# Tuning a nanobody against a Clostridiaceae HPt domain-containing protein

The target, an HPt domain-containing protein from Clostridiaceae: METVSCRYDIEGLAKDMEVDLTTISTLYSEYFLEMKENIYKSETLCAKEDYASLERIIHNIKGTSISLNIKDIYYTSLSLDNQLKNNKCEQATCGINTINELFNEAEKDIKEFFHQNGIEL

The starting nanobody, numbered sequentially along its chain: QVQLVESGGGLVRTGGSLRLSCAASGSILSKNPVKWYRQAPGLQREWIATIFTSGNAVYASSVEGRFTGSRENEETVYLYLNNLEPEDTAVYYCEVFDFERGEDYWGQGTQVTVSS

This is the structural model for those sequences.
Amino acid sequence: METVSCRYDIEGLAKDMEVDLTTISTLYSEYFLEMKENIYKSETLCAKEDYASLERIIHNIKGTSISLNIKDIYYTSLSLDNQLKNNKCEQATCGINTINELFNEAEKDIKEFFHQNGIEL
Amino acid sequence: QVQLVESGGGLVRTGGSLRLSCAASGSILSKNPVKWYRQAPGLQREWIATIFTSGNAVYASSVEGRFTGSRENEETVYLYLNNLEPEDTAVYYCEVFDFERGEDYWGQGTQVTVSS
């Protein structure tokens, strides 16, 4: 039987928090809802060139992603957030597109991990 | 040097309410999710809430619907405890892992005691 691992350390987070997988899955469910909303808002704000509001959304993506051990999204959003704080906004669209692509893959991988453990998100 | 400080605990009757605060100078609370834990004597520490940087929160099933977390400003996060029961008696802690520094911060705890 082939073991499928998730690239995110969900089990480590659950151990650190002393909760079971059912409990921690609720954090990931909320993360998916929040990320979908934040990516949509980011695209809208970027199109309006409202970079101050965009930076606040990217900051939120950064904080929530690292809290759930979603390090690839964390590092991408950290880079974009730093760029926005320094008024270097020319790559904002590319950064948002990268976050969206990473989120689509993260959602798939995380849902598969929970499904293999008997939990449907 | 950053320190988390909980406050707002106390003695309250069953059905009562309290507001706990987690405070820290600087940006550690605004840059990171804030977790709330509680520990009753002789029991394991229990995670009860995570408040994301956005202000959205997720709760343990034991407190969902009774407890509400919110962000006040960059330096203060609240946990509202409603409809308290004797089983909620514990020391309540806030915790932040600062991922930029790789350091975990805990407050000293604030005692909540719920009497019959």

All structures and outcomes here came from computation, and none was measured in an experiment.

## Design 1: Lys31→Ser

Changing Lys31→Ser in the nanobody's CDR1 gave a predicted gain in binding. The lysine had rested against the target's His59, whereas serine made a hydrogen bond to it. Elsewhere, the binder's Glu100 formed a salt bridge with target Lys62 and its Phe52 reached Glu34, while its Trp47 lost touch with Leu27. A short hydroxyl side chain may have suited the histidine better than a long, charged one, though the other shifts could also have contributed. This design became the template.

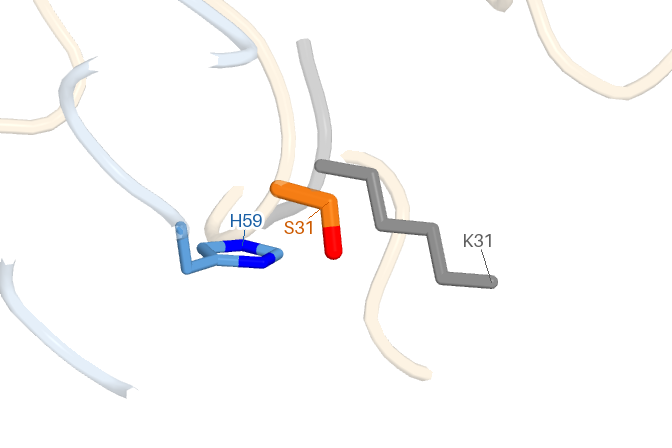
Lys31→Ser beside target His59, with the old side chain in gray, the new one in orange and the target's residues in blue. Only one of the repeated predictions is pictured each time, with dashes for its possible hydrogen bonds; some don't hold up in repeat predictions, and the text doesn't count them.

## Design 2: Ser30→Thr

Next door in CDR1, Ser30→Thr left predicted binding essentially unchanged. Serine had only grazed the target's His59, and threonine made similarly faint contact with Asn60. The extra methyl group apparently had little to press against at this edge of the interface. The template kept Ser30.

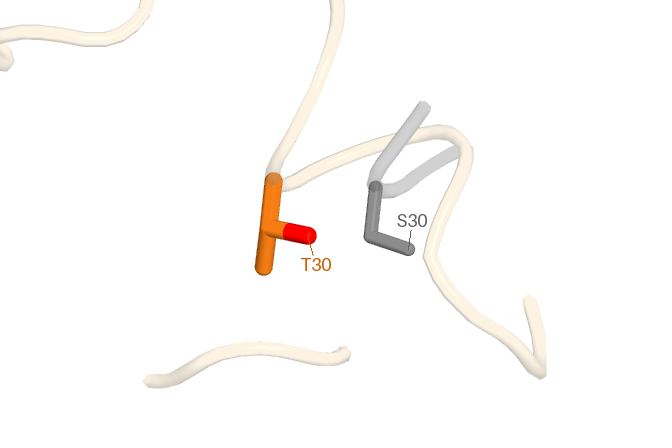
Ser30→Thr, with no target residue near enough to be drawn.

## Design 3: Phe99→Tyr

The CDR3 change Phe99→Tyr was predicted to be about neutral. Phenylalanine had lain against the target's Ile66 and Tyr74, and tyrosine kept Ile66 while trading Tyr74 for Ser67. Its added hydroxyl found no hydrogen-bond partner on the target, and the binder's Thr53 lost its bond to Asn60. One ring seemed to serve about as well as the other, and the template stayed as it was.

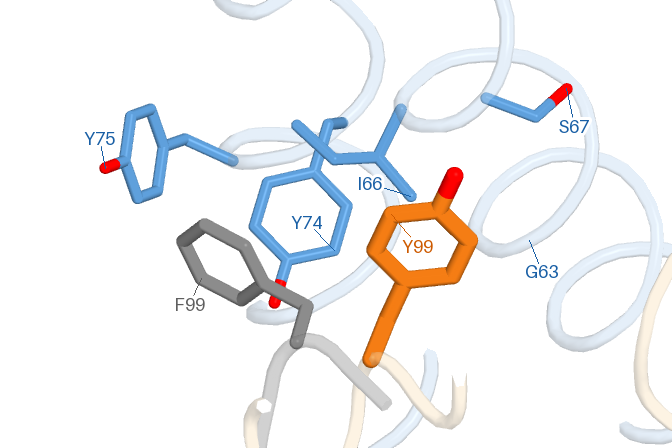
Phe99→Tyr among target Gly63, Ile66, Ser67, Tyr74 and Tyr75.

## Design 4: Asn56→Arg

In CDR2, Asn56→Arg brought neither a predicted gain nor a predicted loss. Asparagine had hydrogen-bonded to the target's Glu30 and Glu34. Arginine formed salt bridges with both and extended to Glu37 as well.

A positive charge is a natural match for an acidic helix face, but charged groups must shed water to pair up, and a long side chain gives up freedom of motion. Those costs may have cancelled the benefit. Asn56 remained in the template.

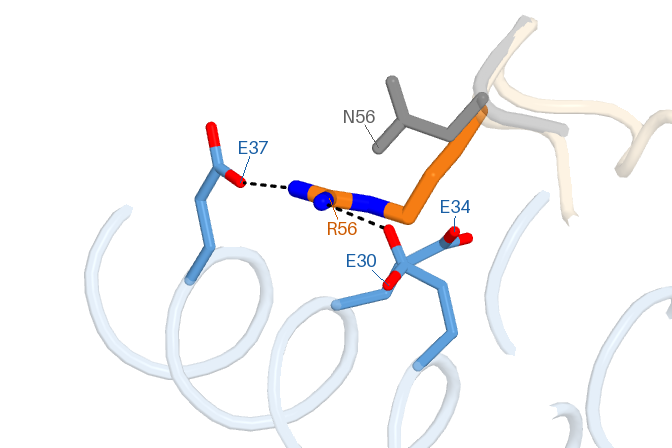
Asn56→Arg with target Glu30, Glu34 and Glu37.

## Design 5: Asn56→Pro

At the same position, Asn56→Pro produced a large predicted loss. The hydrogen bonds to the target's Glu30 and Glu34 disappeared, leaving the proline ring simply touching Glu30. Unlike asparagine and arginine, proline cannot donate a hydrogen bond, which probably left it a poor neighbor for the glutamates. Its rigid backbone may also have strained CDR2. The change was dropped.

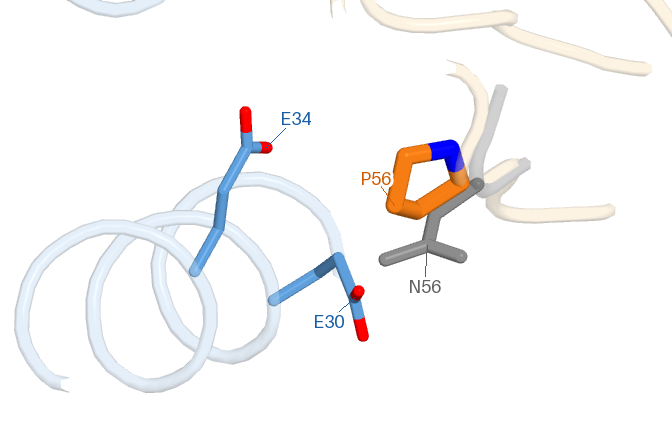
Asn56→Pro next to target Glu30 and Glu34.

## Design 6: Phe99→Ile

Back in CDR3, Phe99→Ile was predicted to diminish binding. Isoleucine touched the same target residues as phenylalanine, Ile66 and Tyr74, so the contacts did not explain the loss. Possibly a branched side chain fitted this surface less comfortably than a flat ring. The template retained Phe99.

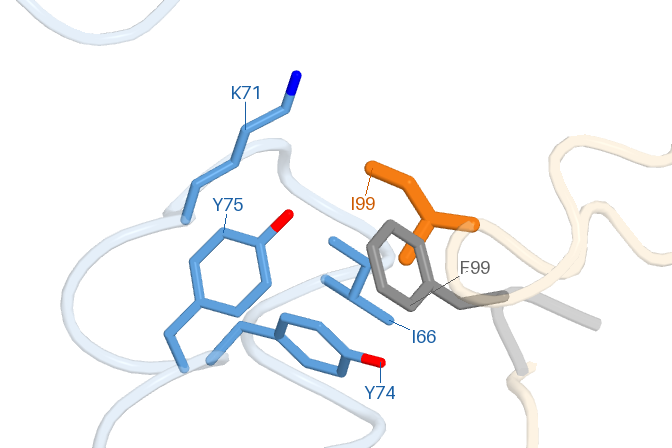
Phe99→Ile with target Ile66, Lys71, Tyr74 and Tyr75.

## Design 7: Phe99→His

Phe99→His was predicted to boost binding. Histidine preserved the contact with the target's Ile66, added Gly63, and replaced the packing against Tyr74 with a hydrogen bond from its own backbone. The binder's Pro33 shifted from Gly63 to Thr64 and its Phe52 picked up Tyr31, although Thr53 lost its hydrogen bond to Asn60.

The smaller, more polar ring may have let the nanobody settle a little differently, so the gain need not have come from position 99 alone. His99 joined Ser31 in the template.

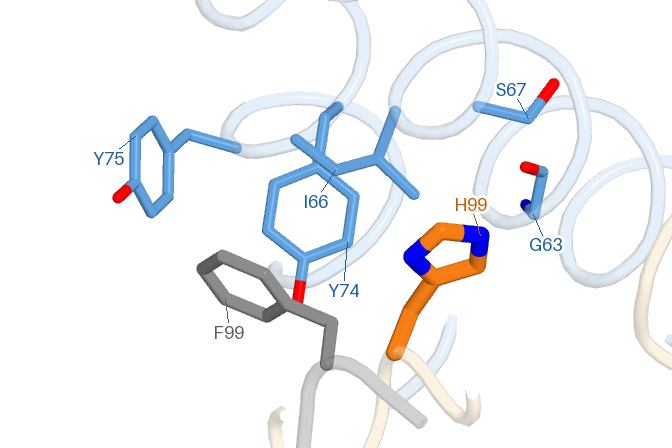
Phe99→His among target Gly63, Ile66, Ser67, Tyr74 and Tyr75.

## Design 8: Phe52→Trp

A predicted loss followed Phe52→Trp in CDR2. Phenylalanine had nestled among the target's helical residues Leu27, Glu30, Tyr31, Glu34 and Thr64. Tryptophan, despite its size, kept only Glu34 and Thr64. The binder's Asn56 also lost its hydrogen bond to Glu30, and new contacts from Ser30, Pro33 and Trp47 did not make up the difference. The double ring probably could not sit where the single ring had, and Phe52 stayed.

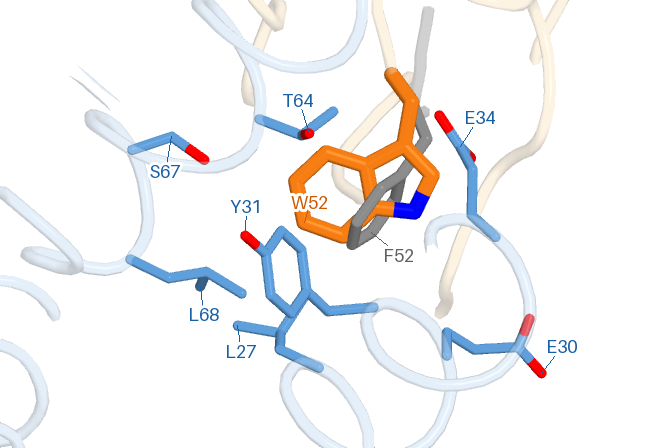
Phe52→Trp with target Leu27, Glu30, Tyr31, Glu34, Thr64, Ser67 and Leu68.

## Design 9: Pro33→Val

The CDR1 change Pro33→Val yielded a predicted gain. Proline had touched the target's Thr64 and Ser67, and valine touched only Ser67, so the explanation seemed to lie elsewhere. The binder's Thr53 now hydrogen-bonded to both the side chain and the backbone of Asn60, and the backbone of its Ser30 bonded to His59. In exchange, Ser31 gave up its bond to His59, and Phe52 lost Tyr31 and Glu34.

Removing proline's backbone constraint may have allowed CDR1 and CDR2 to meet this helix more favorably. The template now carried Ser31, Val33 and His99.

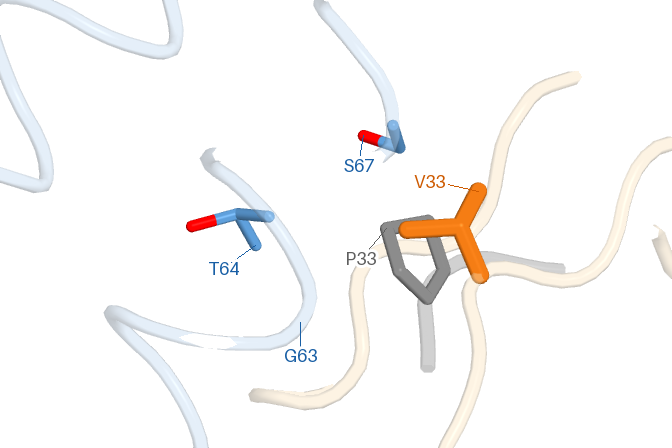
Pro33→Val near target Gly63, Thr64 and Ser67.

## Design 10: His99→Phe

Restoring the original residue with His99→Phe made no appreciable difference to predicted binding. In this template, histidine touched only the target's Ile66, while phenylalanine spread across Ile66, Lys71, Tyr74 and Tyr75. The wider footprint brought no advantage, but histidine's earlier edge had also vanished with Val33 present, suggesting that it depended on the surrounding residues. His99 was kept.

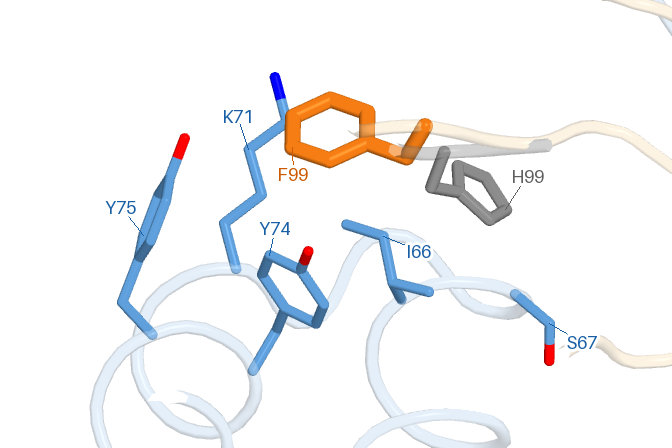
His99→Phe with target Ile66, Ser67, Lys71, Tyr74 and Tyr75.

## Design 11: Thr53→Ser

Thr53→Ser, in CDR2, was predicted to diminish binding. Threonine had hydrogen-bonded to the target's Asn60 and fitted against both Asn60 and Gly63. Serine still touched Asn60 but lost the hydrogen bonds and the Gly63 contact, and the binder's Ser30 let go of His59.

Both residues carry a hydroxyl, which pointed to threonine's methyl group. It may have filled space beside the glycine and helped hold the hydroxyl in position. The template kept Thr53.

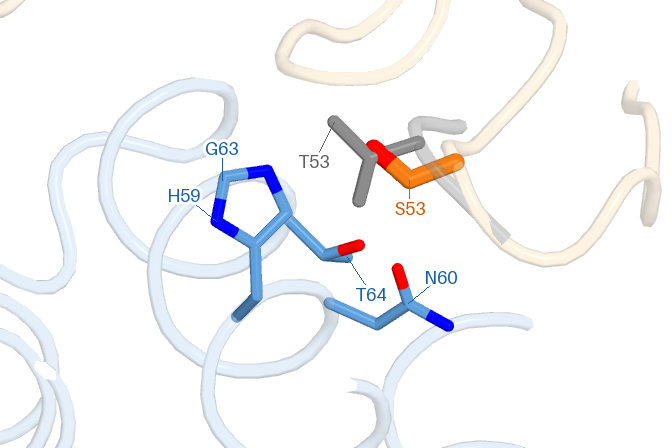
Thr53→Ser beside target His59, Asn60, Gly63 and Thr64.

## Design 12: Val58→Asp

With Val58→Asp in CDR2, the predicted loss was large. Valine had sat against the target's Thr26, Leu27 and Glu30. Aspartate gained hydrogen bonds to Thr26 and the backbone of Leu27 but lost Glu30, and the binder's Ser30 and Thr53 lost their respective links to His59 and Gly63. The new bonds probably could not repay the cost of placing a negative charge against a leucine and near a glutamate. The change was discarded.

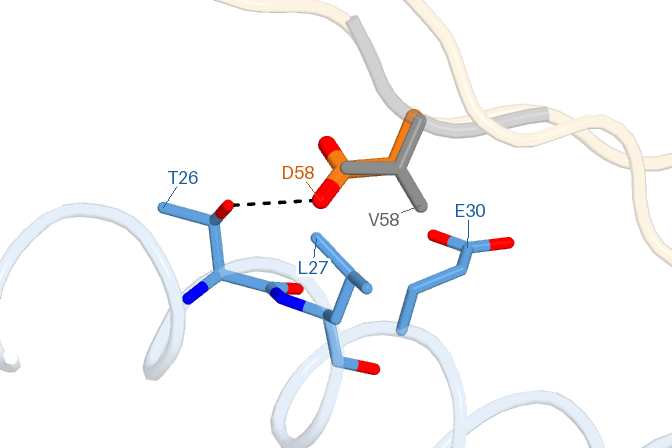
Val58→Asp against target Thr26, Leu27 and Glu30.

## Design 13: Phe52→Leu

Phe52→Leu came out as a predicted loss. Of the template's contacts with target Leu27, Glu30 and Thr64, leucine held on to Thr64 alone. Both the larger tryptophan and the smaller leucine had now lost Leu27 and Glu30, suggesting that this site called for the shape of a phenyl ring as well as a hydrophobic surface. Phe52 remained in place.

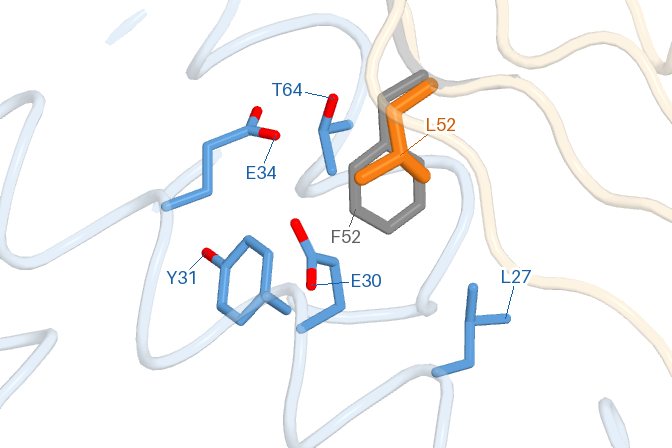
Phe52→Leu among target Leu27, Glu30, Tyr31, Glu34 and Thr64.

## Design 14: Ser54→Asp

The CDR2 change Ser54→Asp was predicted to diminish binding sharply. Serine had hydrogen-bonded to the target's Glu34. Aspartate lost that bond and brought its own negative charge up against the glutamate, while the binder's Ser30 lost its backbone bond to His59. Turning a hydrogen-bonded pair into a repulsive one was the likely cause, and the template held on to Ser54.

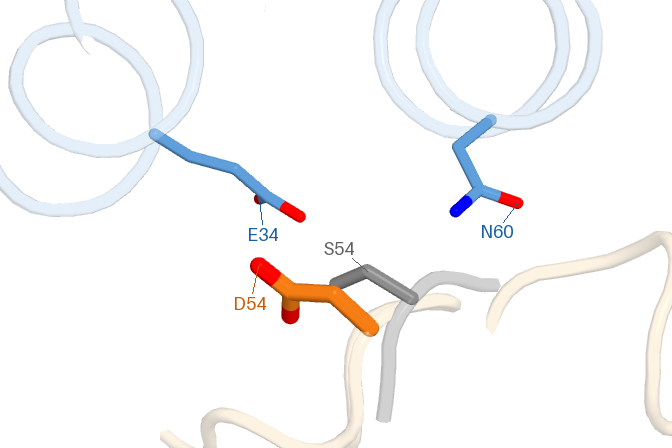
Ser54→Asp with target Glu34 and Asn60.

## Design 15: Val58→Phe

Val58→Phe led to a large predicted loss. The ring touched the target's Leu27 and Glu30 but no longer Thr26. Other CDR2 contacts fell away too: Thr50 with target Leu27, Phe52 with Glu30, and the packing of Thr53 against Asn60. That spreading disruption suggested a side chain too bulky for the space, propping the loop away from the target. Val58 was retained.

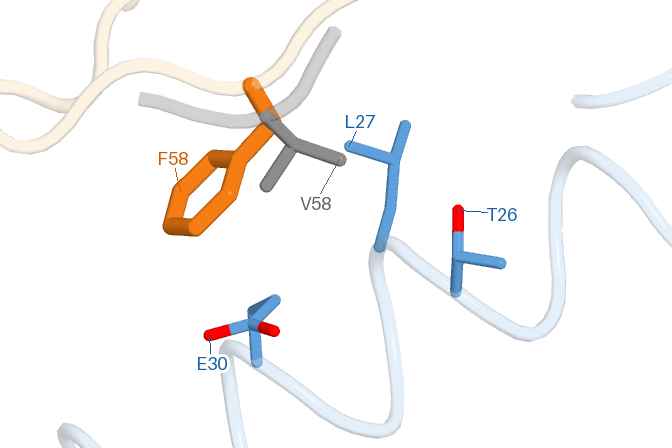
Val58→Phe against target Thr26, Leu27 and Glu30.

## Design 16: His99→Ala

Trimming the CDR3 side chain with His99→Ala left predicted binding about level. Alanine gave up the target's Ile66, touched Lys62 and made a backbone hydrogen bond to Tyr74. The binder's Val33 gained Thr64 and its Phe52 regained Tyr31 and Glu34, while the hydrogen bonds from Ser30 to His59 and from Thr53 to Asn60 were lost. These shifts may have balanced out, and a ring at position 99 appeared to be dispensable. The template was unchanged.

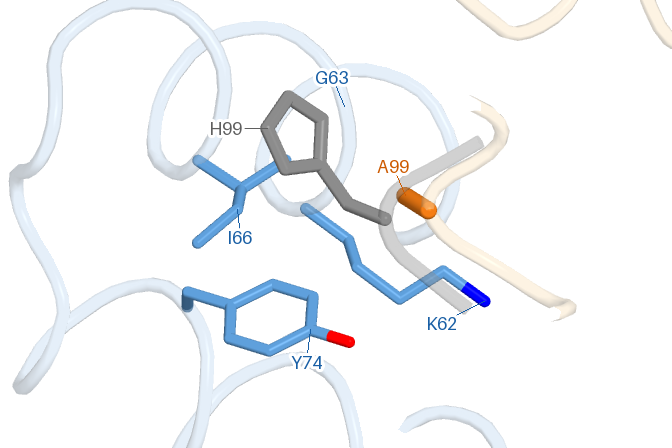
His99→Ala, with the old binder laid onto the new pose, near target Lys62, Gly63, Ile66 and Tyr74.

## Design 17: His99→Leu

For His99→Leu, the result was a predicted loss. Leucine kept the target's Ile66 and added Tyr74, while the binder's Thr53 slipped off Gly63. Those contacts offered little explanation, but the result echoed that of isoleucine. Position 99 seemed to accept a flat ring or a very small side chain more readily than a bulky, branched one. His99 stayed.

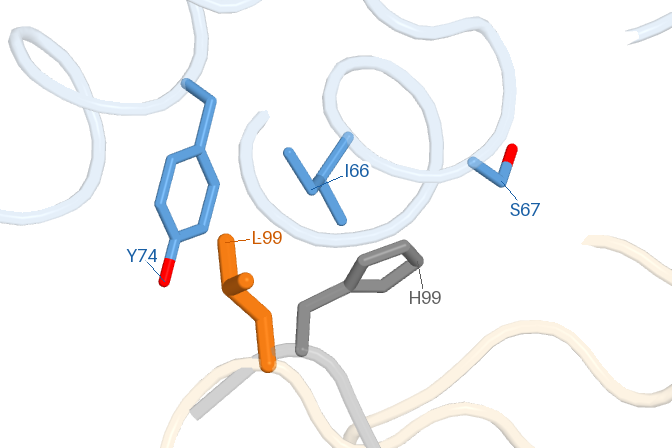
His99→Leu with target Ile66, Ser67 and Tyr74.

## Design 18: Val58→Leu

Val58→Leu was predicted to diminish binding substantially. Leucine touched the same target residues as valine: Thr26, Leu27 and Glu30. The differences lay farther off, where the binder's Trp47 gained Leu27 and its Phe52 gained Glu34, but Ser30 lost its hydrogen bond to His59 and Thr53 lost its bond to the Asn60 side chain.

These shifts alone did not account for so large a loss. Taken with the phenylalanine result, it suggested that even a little extra length here disturbed the fit. The template kept Val58.

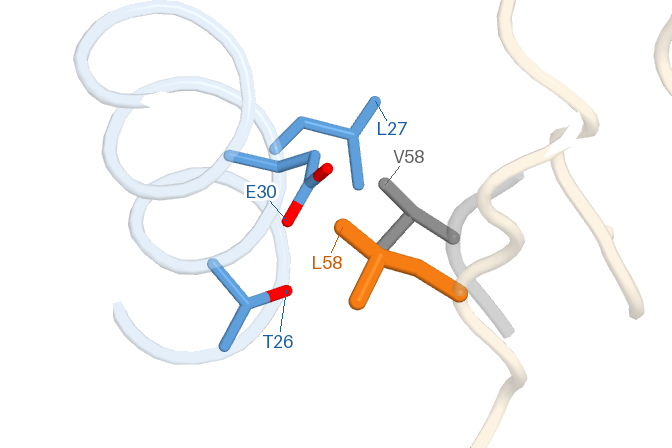
Val58→Leu against target Thr26, Leu27 and Glu30.

## The best design

Design 9, carrying Lys31→Ser/Pro33→Val/Phe99→His, was the best overall. It showed a large predicted gain over the starting nanobody, and its interface was modelled with confidence.

Its sequence: QVQLVESGGGLVRTGGSLRLSCAASGSILSSNVVKWYRQAPGLQREWIATIFTSGNAVYASSVEGRFTGSRENEETVYLYLNNLEPEDTAVYYCEVFDHERGEDYWGQGTQVTVSS

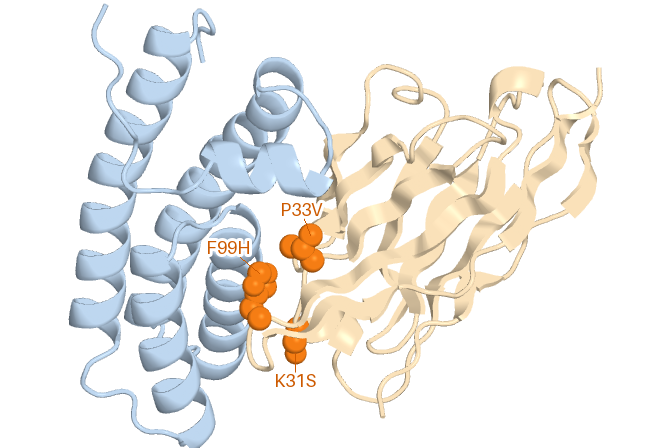
The whole final complex, with the target in pale blue, the binder in pale orange and the side chains that differ from the start as orange spheres.

## What this target wants from a binder

In the predictions, CDR2 carried much of the interface, against a mostly helical surface. They favored a compact, nonpolar valine at binder position 58, facing target Thr26, Leu27 and Glu30, and phenylalanine at 52, among Leu27, Glu30 and Thr64. At 53, threonine was preferred to serine beside Asn60 and Gly63. The target's acidic patch around Glu34 suited hydrogen-bond donors: serine at 54, and asparagine or arginine at 56. The binder's Thr50 touched Leu27, and its framework Trp47 covered Met17, Val19 and Thr23, but neither was varied.

In CDR1, the predictions favored serine over lysine at 31, near target His59, and valine over proline at 33, near Ser67. Position 30 took serine or threonine. Position 99 in CDR3, near Ile66 and Tyr74, was fairly forgiving: histidine helped in one setting, and phenylalanine and alanine later matched it.

The choices most strongly disfavored were aspartate at 54, proline at 56, and an acidic or larger side chain at 58. The predictions also argued against tryptophan or leucine at 52 and isoleucine or leucine at 99. On this surface, they favored side chains of the right shape and charge over ones that merely reached more of the target.